Side-chain swaps in a minibinder against Post-GPI attachment to proteins factor 3

The target, from a viral metagenome and possibly one domain of the protein: MLREEIYLAGWEESKWIVMSSFFFTVPSVYAFIQEKYNLSLLLLGTSLVSANYWRKATYSWRRNLDLVFAKVSFTVFVYNGVIHVRTLPLAVSGYTGLCLLCFMYYLSNVLWNLKNEHWVTFHVSFHFLMMCEQLLILYSMM

The 73-residue starting binder: SPSSSSIKFVLSLFISFVLFFFKESGGLSPDILKELKELAKEAKNADDDDDLMEIMFELLLLMAEIAQEKIKK

Folding the sequences together gives this model.
């Protein structure tokens, strides 16, 4: 039986997403110095799971695990953001950033379907904005 | 490559934001802040993919150093 290996992205594309997966180590360390160890571990896990998928971007159990970690991290941080972001400037920034990161993720998927090479830039930008949101929310939880 | 220029911009923004965030929230030694400033300059001036990847690796080492300083307290 032939093993099917269908790549969603080649290494010249996915190497950048491996790089940007490590953006989440920044809020992981920030949560660590605040002694929020559960959130720190979740963010480190999200970083490593994402890098492990994108190093060989195939339809695989690694992809499913990455999607689960991304959804869990997104849900946990949105919940904490709703509860802990209390000032108007932070709330405006938080909801604007949330809309932008969702839009970057959407655009990345659209461009990937169109075989447009720039989908990578929007996925990297999605990781960047998610990291910014995580830092804003952690700051608000101090 | 065309992707490299856009990704260079995002990486430069990322490092600048990290520097700004930790500077304003405190908790980092002056030596680490100086290293972050140097990484931000390197990201703006980086020309090839290997330079960008090396800058990211150096940032990871700085994150590990911050965690180590916390453990020593």
């Amino acid at each position: 039986m032939l093993r099917e290996e269908i790549y969603l992205a080649g290494w010249e594309e996915s190497k950048w997403i491996v790089m940007s997966s490590f953006f989440f180590t920044v809020p992981s360390v920030y949560a660590f110095i605040q002694e929020k160890y559960n959130l720190s571990l979740l963010l480190l896990g999200t970083s490593l799971v994402s890098a492990n998928y994108w190093r060989k971007a195939t339809y695989s159990w690694r992809r499913n695990l990455d999607l689960v970690f991304a959804k869990v991290s997104f849900t946990v941080f949105v919940y904490n953001g709703v509860i802990h972001v209390r000032t108007l400037p932070l709330a405006v920034s938080g909801y604007t950033g949330l809309c932008l990161l969702c839009f970057m993720y959407y655009l990345s998927n659209v461009l990937w379907n169109l075989k447009n090479e720039h989908w990578v830039t929007f996925h990297v930008s999605f990781h960047f904005l998610m990291m910014c949101e995580q830092l804003l929310i952690l700051y608000s939880m101090m | 490559s065309p992707s490299s220029s856009s990704i260079k911009f995002v990486l430069s923004l990322f490092i600048s934001f990290v520097l700004f965030f930790f500077k304003e929230s405190g908790g980092l030694s002056p030596d680490i802040l100086k290293e972050l400033k140097e990484l931000a300059k390197e990201a703006k001036n980086a020309d090839d993919d290997d330079d960008l990847m090396e800058i990211m690796f150096e940032l990871l080492l700085l994150m590990a150093e911050i965690a180590q300083e916390k453990i020593k307290k």

The site is a mostly hydrophobic helical surface. Binder helix 1 lies along target Val26, Tyr30, Phe128 and Leu135, while helix 3 runs from target Lys15 and Trp16 to Phe32 and Glu35. Nothing here was measured: both structures and outcomes are computed predictions. Each step alters the baseline, the best design so far, and every swap is in the binder.

1. Ser3 to Asn, Leu11 to Asn and Lys70 to Ala. Ser3 and Leu11 only graze the target, while Lys70 lies against target Phe32 and Ile33 and salt-bridges to Glu35. Taken together, the swaps appear to strongly disfavor predicted binding. No reliable complex emerges, so the lost charge pair is only a suspect.

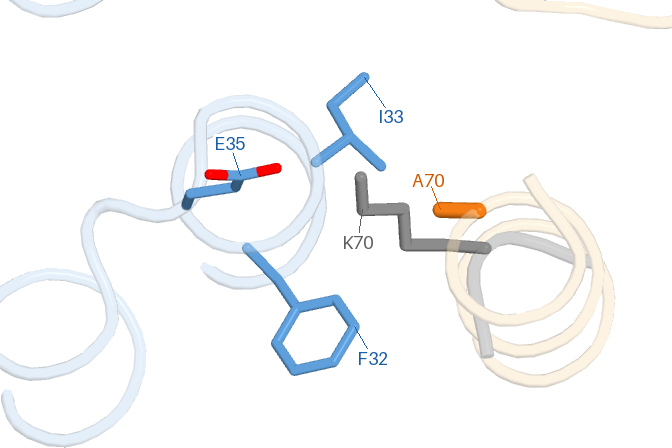
Lys70 to Ala by target Phe32, Ile33 and Glu35, with the old side chain gray, the new one orange and target residues blue. Throughout, dashed lines are the polar contacts of just the one model drawn; the discussion ignores those that don't recur across predictions.

2. Val10 to His, Asp49 to Leu and Met63 to Thr. Val10 touches target Val124, and Met63 target Val26 and Val29. Asp49 meets target Trp16 and pairs with Lys15, but sits near the like-charged Glu12. This trio tends to improve predicted binding and becomes the baseline. His10 adds target Phe128 and a hydrogen bond to Ser125, Leu49 keeps Trp16, and Thr63 keeps Val26. The new bond and relief of charge repulsion could both contribute.

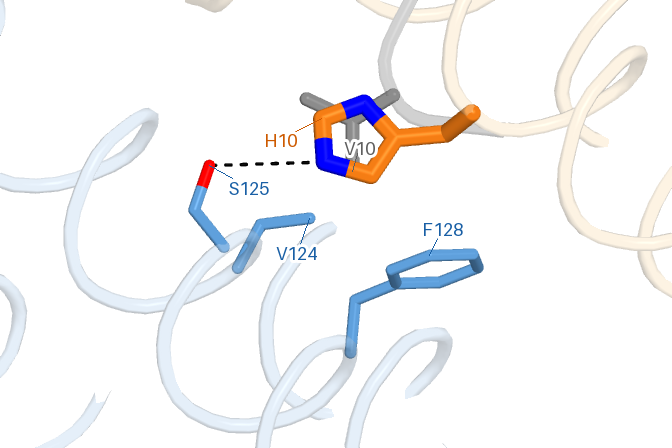
Val10 to His by target Val124, Ser125 and Phe128.

3. His10 to Gln, Phe22 to Tyr and Ile71 to Leu. His10 holds the contacts just described, Phe22 covers target Val26, Val29, Tyr30 and Ile33, and Ile71 touches target Phe32. With these swaps, the binder likely ranks below the baseline in predicted binding. Gln10 still hydrogen-bonds to target Ser125 and Leu71 keeps Phe32, but Tyr22 retains only Val26. Its hydroxyl may suit that greasy patch poorly.

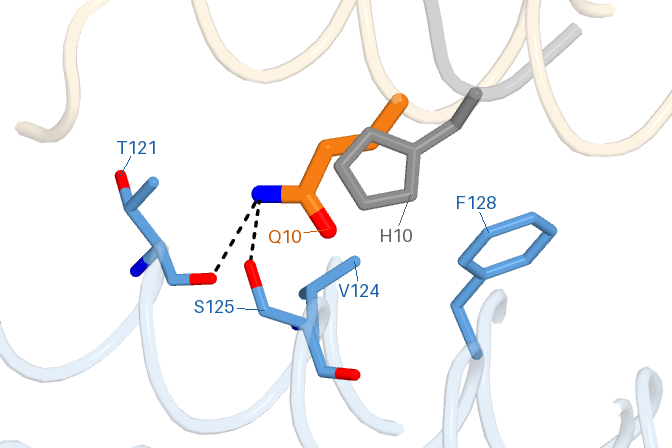
His10 to Gln by target Thr121, Val124, Ser125 and Phe128.

4. Ile7 to Met, Leu11 to Ile and Asp51 to Glu. Of these, only Ile7 has a steady partner, target Trp16. For this binder, the set helps predicted binding, and it is carried forward as the baseline. Met7 reaches target Met19 as well as Trp16, and binder Ser1 also settles against Trp16. Methionine's longer reach is a plausible reason, though indirect effects from Ile11 and Glu51 cannot be excluded.

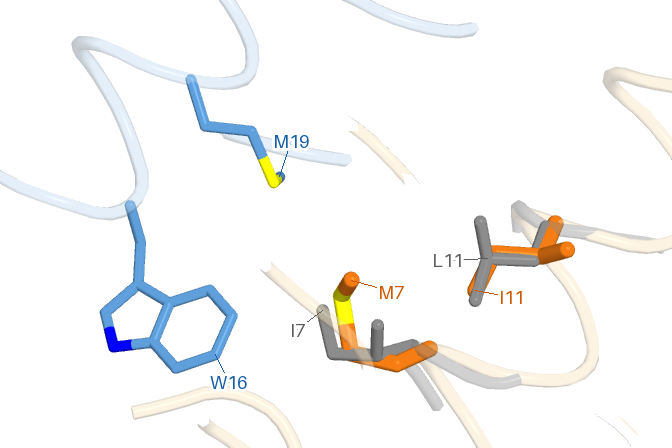
Ile7 to Met and Leu11 to Ile by target Trp16 and Met19.

5. Phe21 to Leu, Phe22 to Tyr and Glu24 to Asp. Phe21 nestles among target Tyr30, Leu135, Leu136 and Tyr139, Phe22 covers its Val26 to Ile33 patch, and Glu24 brushes target Tyr139. As a group, these appear to sharply weaken predicted binding. Leu21 loses target Leu136 and Tyr22 keeps only Tyr30, suggesting that both fill this region less well.

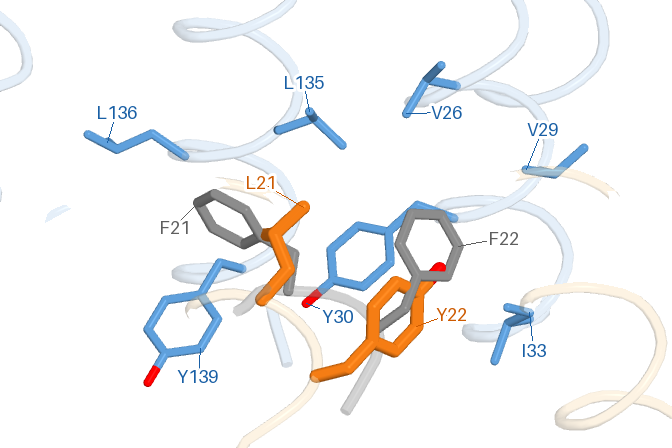
Phe21 to Leu and Phe22 to Tyr by target Val26, Tyr30, Ile33, Leu136 and Tyr139.

6. His10 to Gln, Phe22 to Tyr and Gly27 to Ala. His10 engages target Ser125 and Phe128, Phe22 sits on its usual patch, and loop residue Gly27 has no steady partner. Consider the result: modelled binding tends to be much worse. Gln10 now only skims the target, yet Tyr22 keeps the patch and adds backbone hydrogen bonds to target Val26 and Tyr30. The contacts don't readily explain so large a drop.

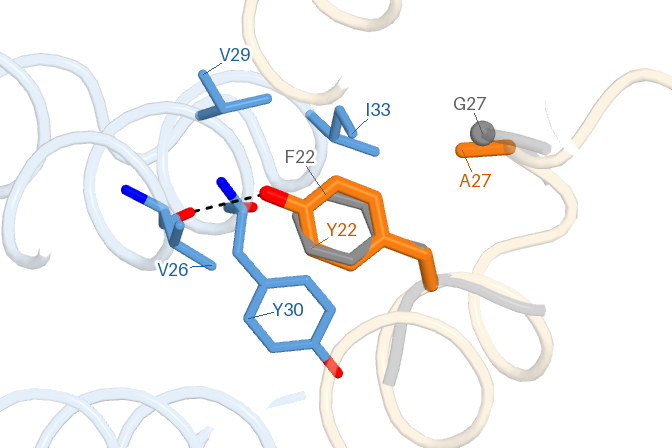
Phe22 to Tyr and Gly27 to Ala by target Val26, Val29, Tyr30 and Ile33.

7. Ser3 to Thr, Leu49 to Asp and Thr63 to Leu. Ser3 grazes target Thr121, Leu49 rests on target Trp16, and Thr63 on target Val26. So changed, the binder likely ranks far below the baseline in predicted binding. Thr3 reaches target Trp16 as binder Ser1 and Pro2 leave it, and Leu63 adds target Thr25. Asp49 regains the salt bridge to target Lys15, but also its proximity to Glu12, which may offset the benefit.

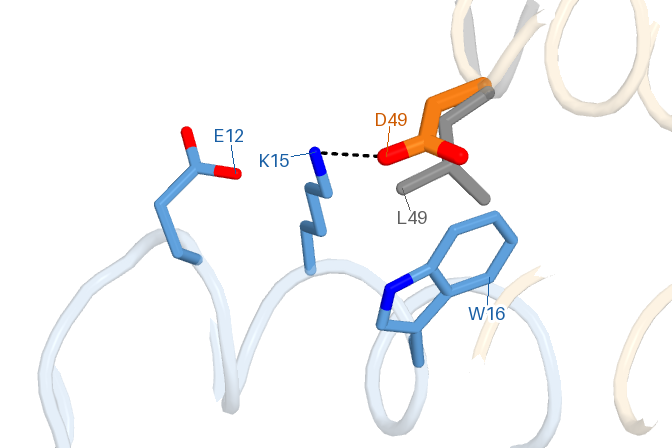
Leu49 to Asp by target Glu12, Lys15 and Trp16, with the old binder laid onto the new pose.

8. His10 to Tyr, Phe20 to Gln and Phe21 to Tyr. His10 bonds to target Ser125, Phe20 has no steady partner, and Phe21 sits between target Tyr30 and Leu135. Here the swaps greatly hinder predicted binding. No dependable pose is found; the bulkier tyrosines may crowd their sites, but that is a guess.

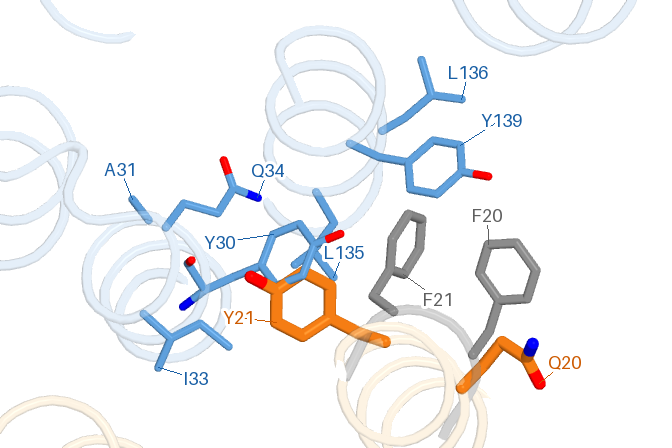
Phe21 to Tyr and Phe20 to Gln overlaid on the baseline pose, by target Tyr30, Ile33, Leu135 and Tyr139.

9. Ile32 to Gln, Met53 to Phe and Phe57 to Ala. Ile32, in helix 2, makes no steady target contact. Met53 touches target Lys15, Trp16 and Met19, and Phe57 target Met19 and Phe22. Together, these appear to disfavor predicted binding heavily. Phe53 keeps the same partners, but Ala57 loses its own. The missing ring probably leaves a gap, and Gln32 might also unsettle the fold.

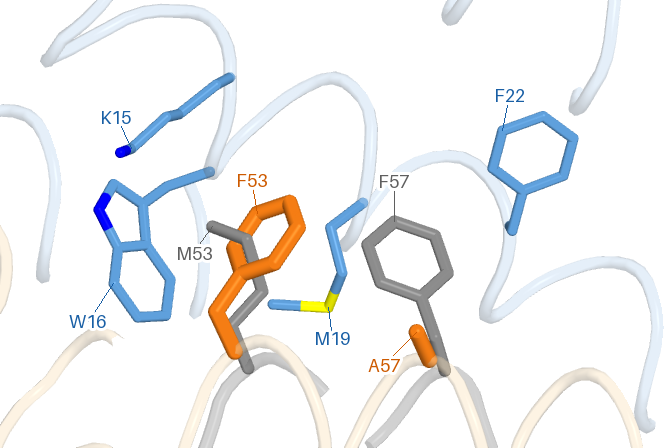
Met53 to Phe and Phe57 to Ala by target Lys15, Trp16, Met19 and Phe22.

10. Phe14 to Asp, Leu49 to Val and Met53 to Gln. Phe14 lies among target Phe23, Val26, Phe128 and Met131, while Leu49 and Met53 flank target Trp16. This combination tends to worsen modelled binding greatly. Val49 keeps Trp16, Gln53 holds only target Met19, and Asp14 loses target Val26 and Phe128. Burying a carboxylate among nonpolar side chains is probably costly.

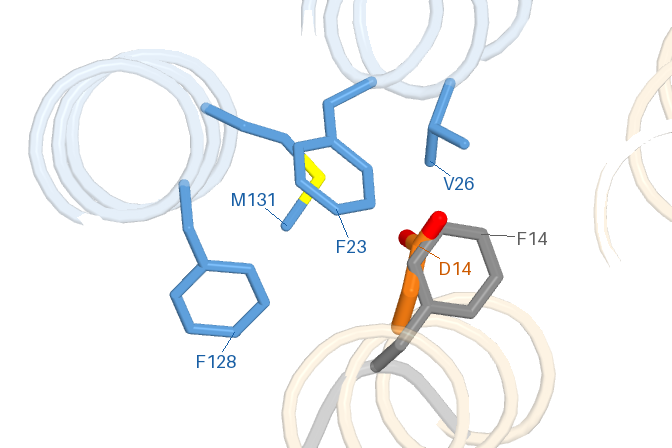
Phe14 to Asp by target Phe23, Val26, Phe128 and Met131.

11. Ser1 to Ala, Phe22 to Gly and Phe57 to Ile. Ser1 touches target Trp16, Phe22 the Val26 to Ile33 patch, and Phe57 target Met19 and Phe22. With these, predicted binding likely falls far below the baseline. The complex cannot be placed reliably. Glycine removes a broad contact surface and tends to loosen helices, so it may be involved.

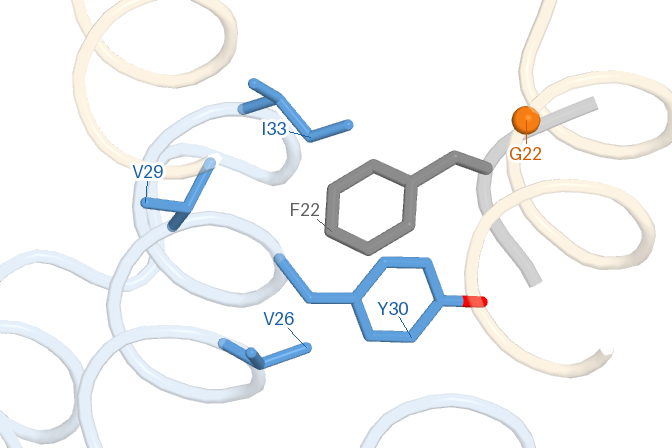
Phe22 to Gly overlaid on the baseline pose, by target Val26, Val29, Tyr30 and Ile33.

12. Phe17 to Leu, Phe21 to Leu and Thr63 to Leu. Phe17 meets target Cys132 and Leu135, Phe21 the neighboring pocket by Tyr139, and Thr63 target Val26. For this binder, the leucines badly hinder predicted binding. The pose shifts, leaving Leu17 without a steady partner, Leu21 on target Ile33 and Leu63 with only glancing contacts. The rings may help hold helix 1 in register.

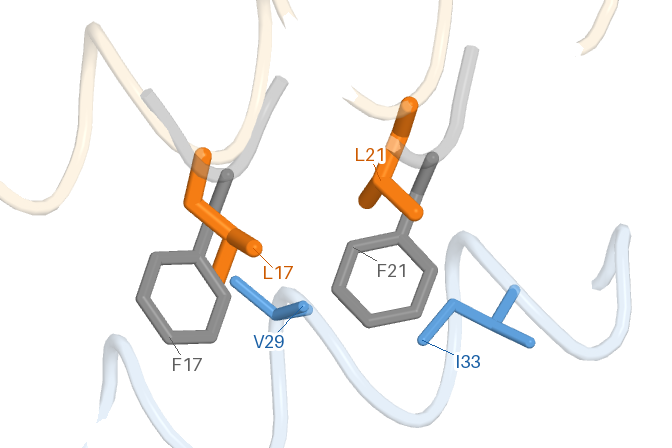
Phe21 to Leu and Phe17 to Leu with target Val29 and Ile33, the old binder laid onto the new pose.

13. Met7 to Leu, His10 to Gln and Phe14 to Ile. Met7 touches target Trp16 and Met19, His10 target Ser125 and Phe128, and Phe14 the pocket between target Phe23 and Met131. Taken together, these appear about neutral for predicted binding, and the baseline stays. Leu7 keeps its partners, Gln10 keeps Phe128 without the hydrogen bond, and Ile14 loses only target Val26. Hydrophobic coverage largely survives, which may be enough. Gln10 alone is therefore a doubtful explanation for steps 3 and 6.

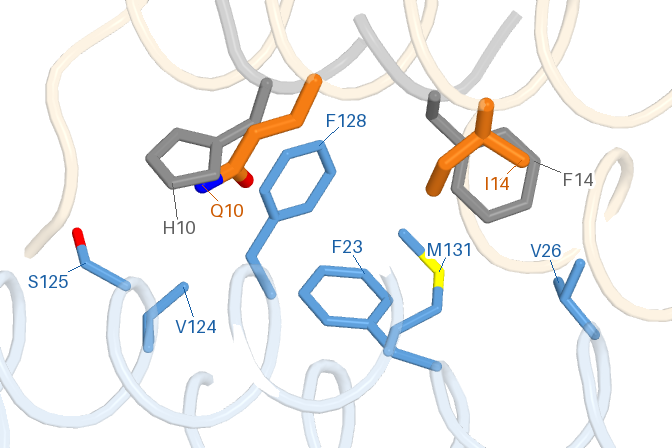
Phe14 to Ile and His10 to Gln by target Phe23, Val26, Ser125, Phe128 and Met131.

14. Pro2 to Asn, Ser3 to Tyr and Lys70 to Arg. Pro2 rests on target Trp16, Ser3 brushes target Thr121, and Lys70 pairs with target Glu35. This set tends to worsen predicted binding. Tyr3 hydrogen-bonds to target His118, but Asn2 leaves Trp16, and Arg70 trades the salt bridge for a backbone hydrogen bond to target Ile33. The new bonds apparently fail to repay the losses.

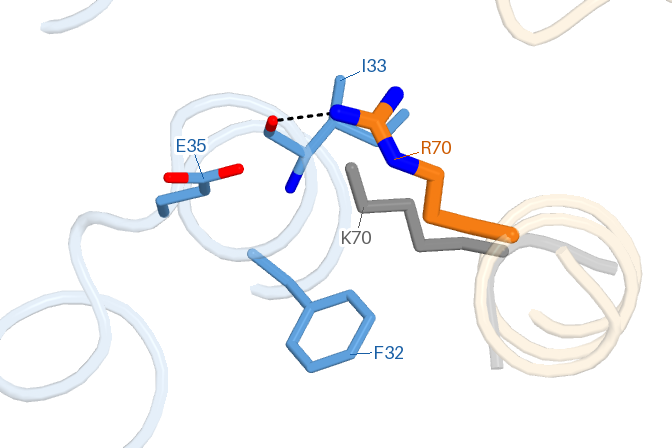
Lys70 to Arg by target Phe32, Ile33 and Glu35.

15. Phe14 to Tyr, Phe17 to Met and Phe21 to Ala. These rings line one face of helix 1, meeting target Phe128, Cys132 and Tyr139 respectively. With these swaps, the binder likely ranks far below the baseline in modelled binding. The pose moves: Tyr14 loses target Phe128, Met17 slides toward it, and Ala21 no longer reaches target Leu136 or Tyr139. Again, the phenylalanine row seems to set the register.

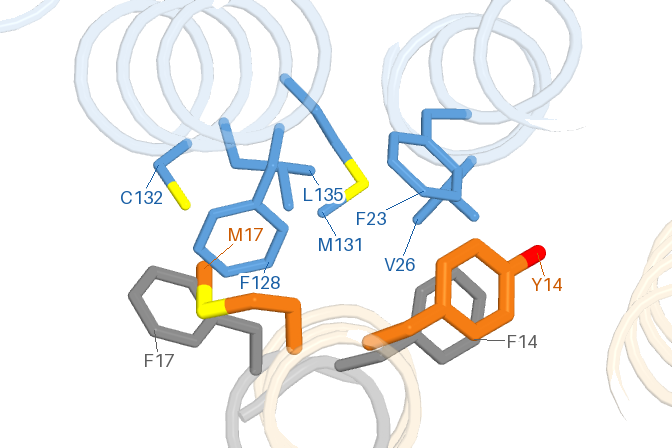
Phe14 to Tyr and Phe17 to Met by target Phe23, Phe128, Met131, Cys132 and Leu135.

16. Met7 to Arg, Phe14 to Leu and Leu49 to Ile. Met7 and Leu49 both touch target Trp16, and Phe14 fills the pocket by target Phe23. Here the swaps severely hinder predicted binding, and no trustworthy pose results. Since isoleucine was tolerated at 14, the charged Arg7 near target Trp16 and Met19 is a reasonable suspect, though an unproven one.

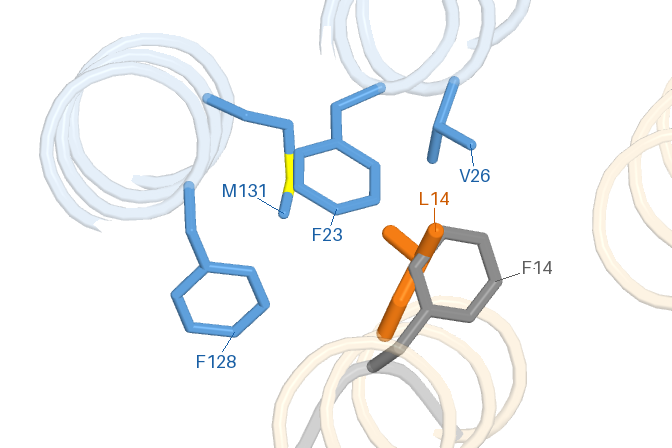
Phe14 to Leu by target Phe23, Val26, Phe128 and Met131.

The best design overall is the one from step 4, carrying Met7, His10, Ile11, Leu49, Glu51 and Thr63. It is predicted to bind better than the start, with a confidently modelled interface.

Its sequence: SPSSSSMKFHISLFISFVLFFFKESGGLSPDILKELKELAKEAKNADDLDELMEIMFELLLLTAEIAQEKIKK

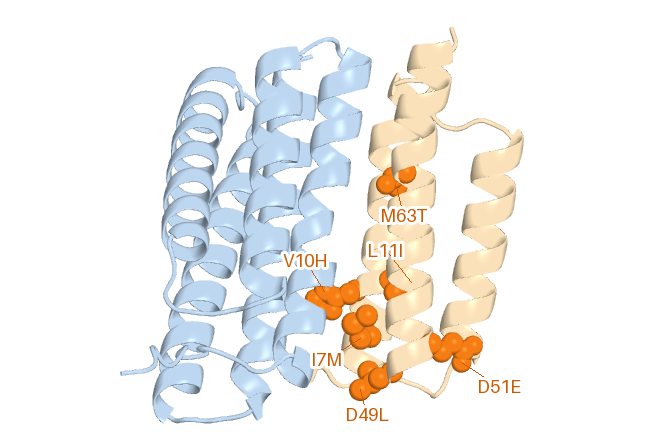
The final complex, with the target pale blue, the binder pale orange and side chains that differ from the start as orange spheres.

So what does this target want? No swap was tried alone, but the predictions favor broad hydrophobic coverage. On binder helix 1, that means phenylalanines at 17, 21 and 22, against target Cys132, Leu135, Tyr139 and the Val26 to Ile33 patch. Position 14 suits Phe, with Ile tolerated in one combination, and His10 offers a hydrogen bond to target Ser125 that seems dispensable.

Around target Trp16 and Met19, the predictions favor nonpolar side chains: Met or Leu at binder position 7, with Leu49, Met53 and Phe57. Further along helix 3, they favor keeping Thr63 on target Val26 and Lys70 paired with target Glu35. They argue against charges at binder positions 7, 14 and 49, tyrosine at 22, leucine at 63, and shrinking the rings at 17, 21, 22 or 57.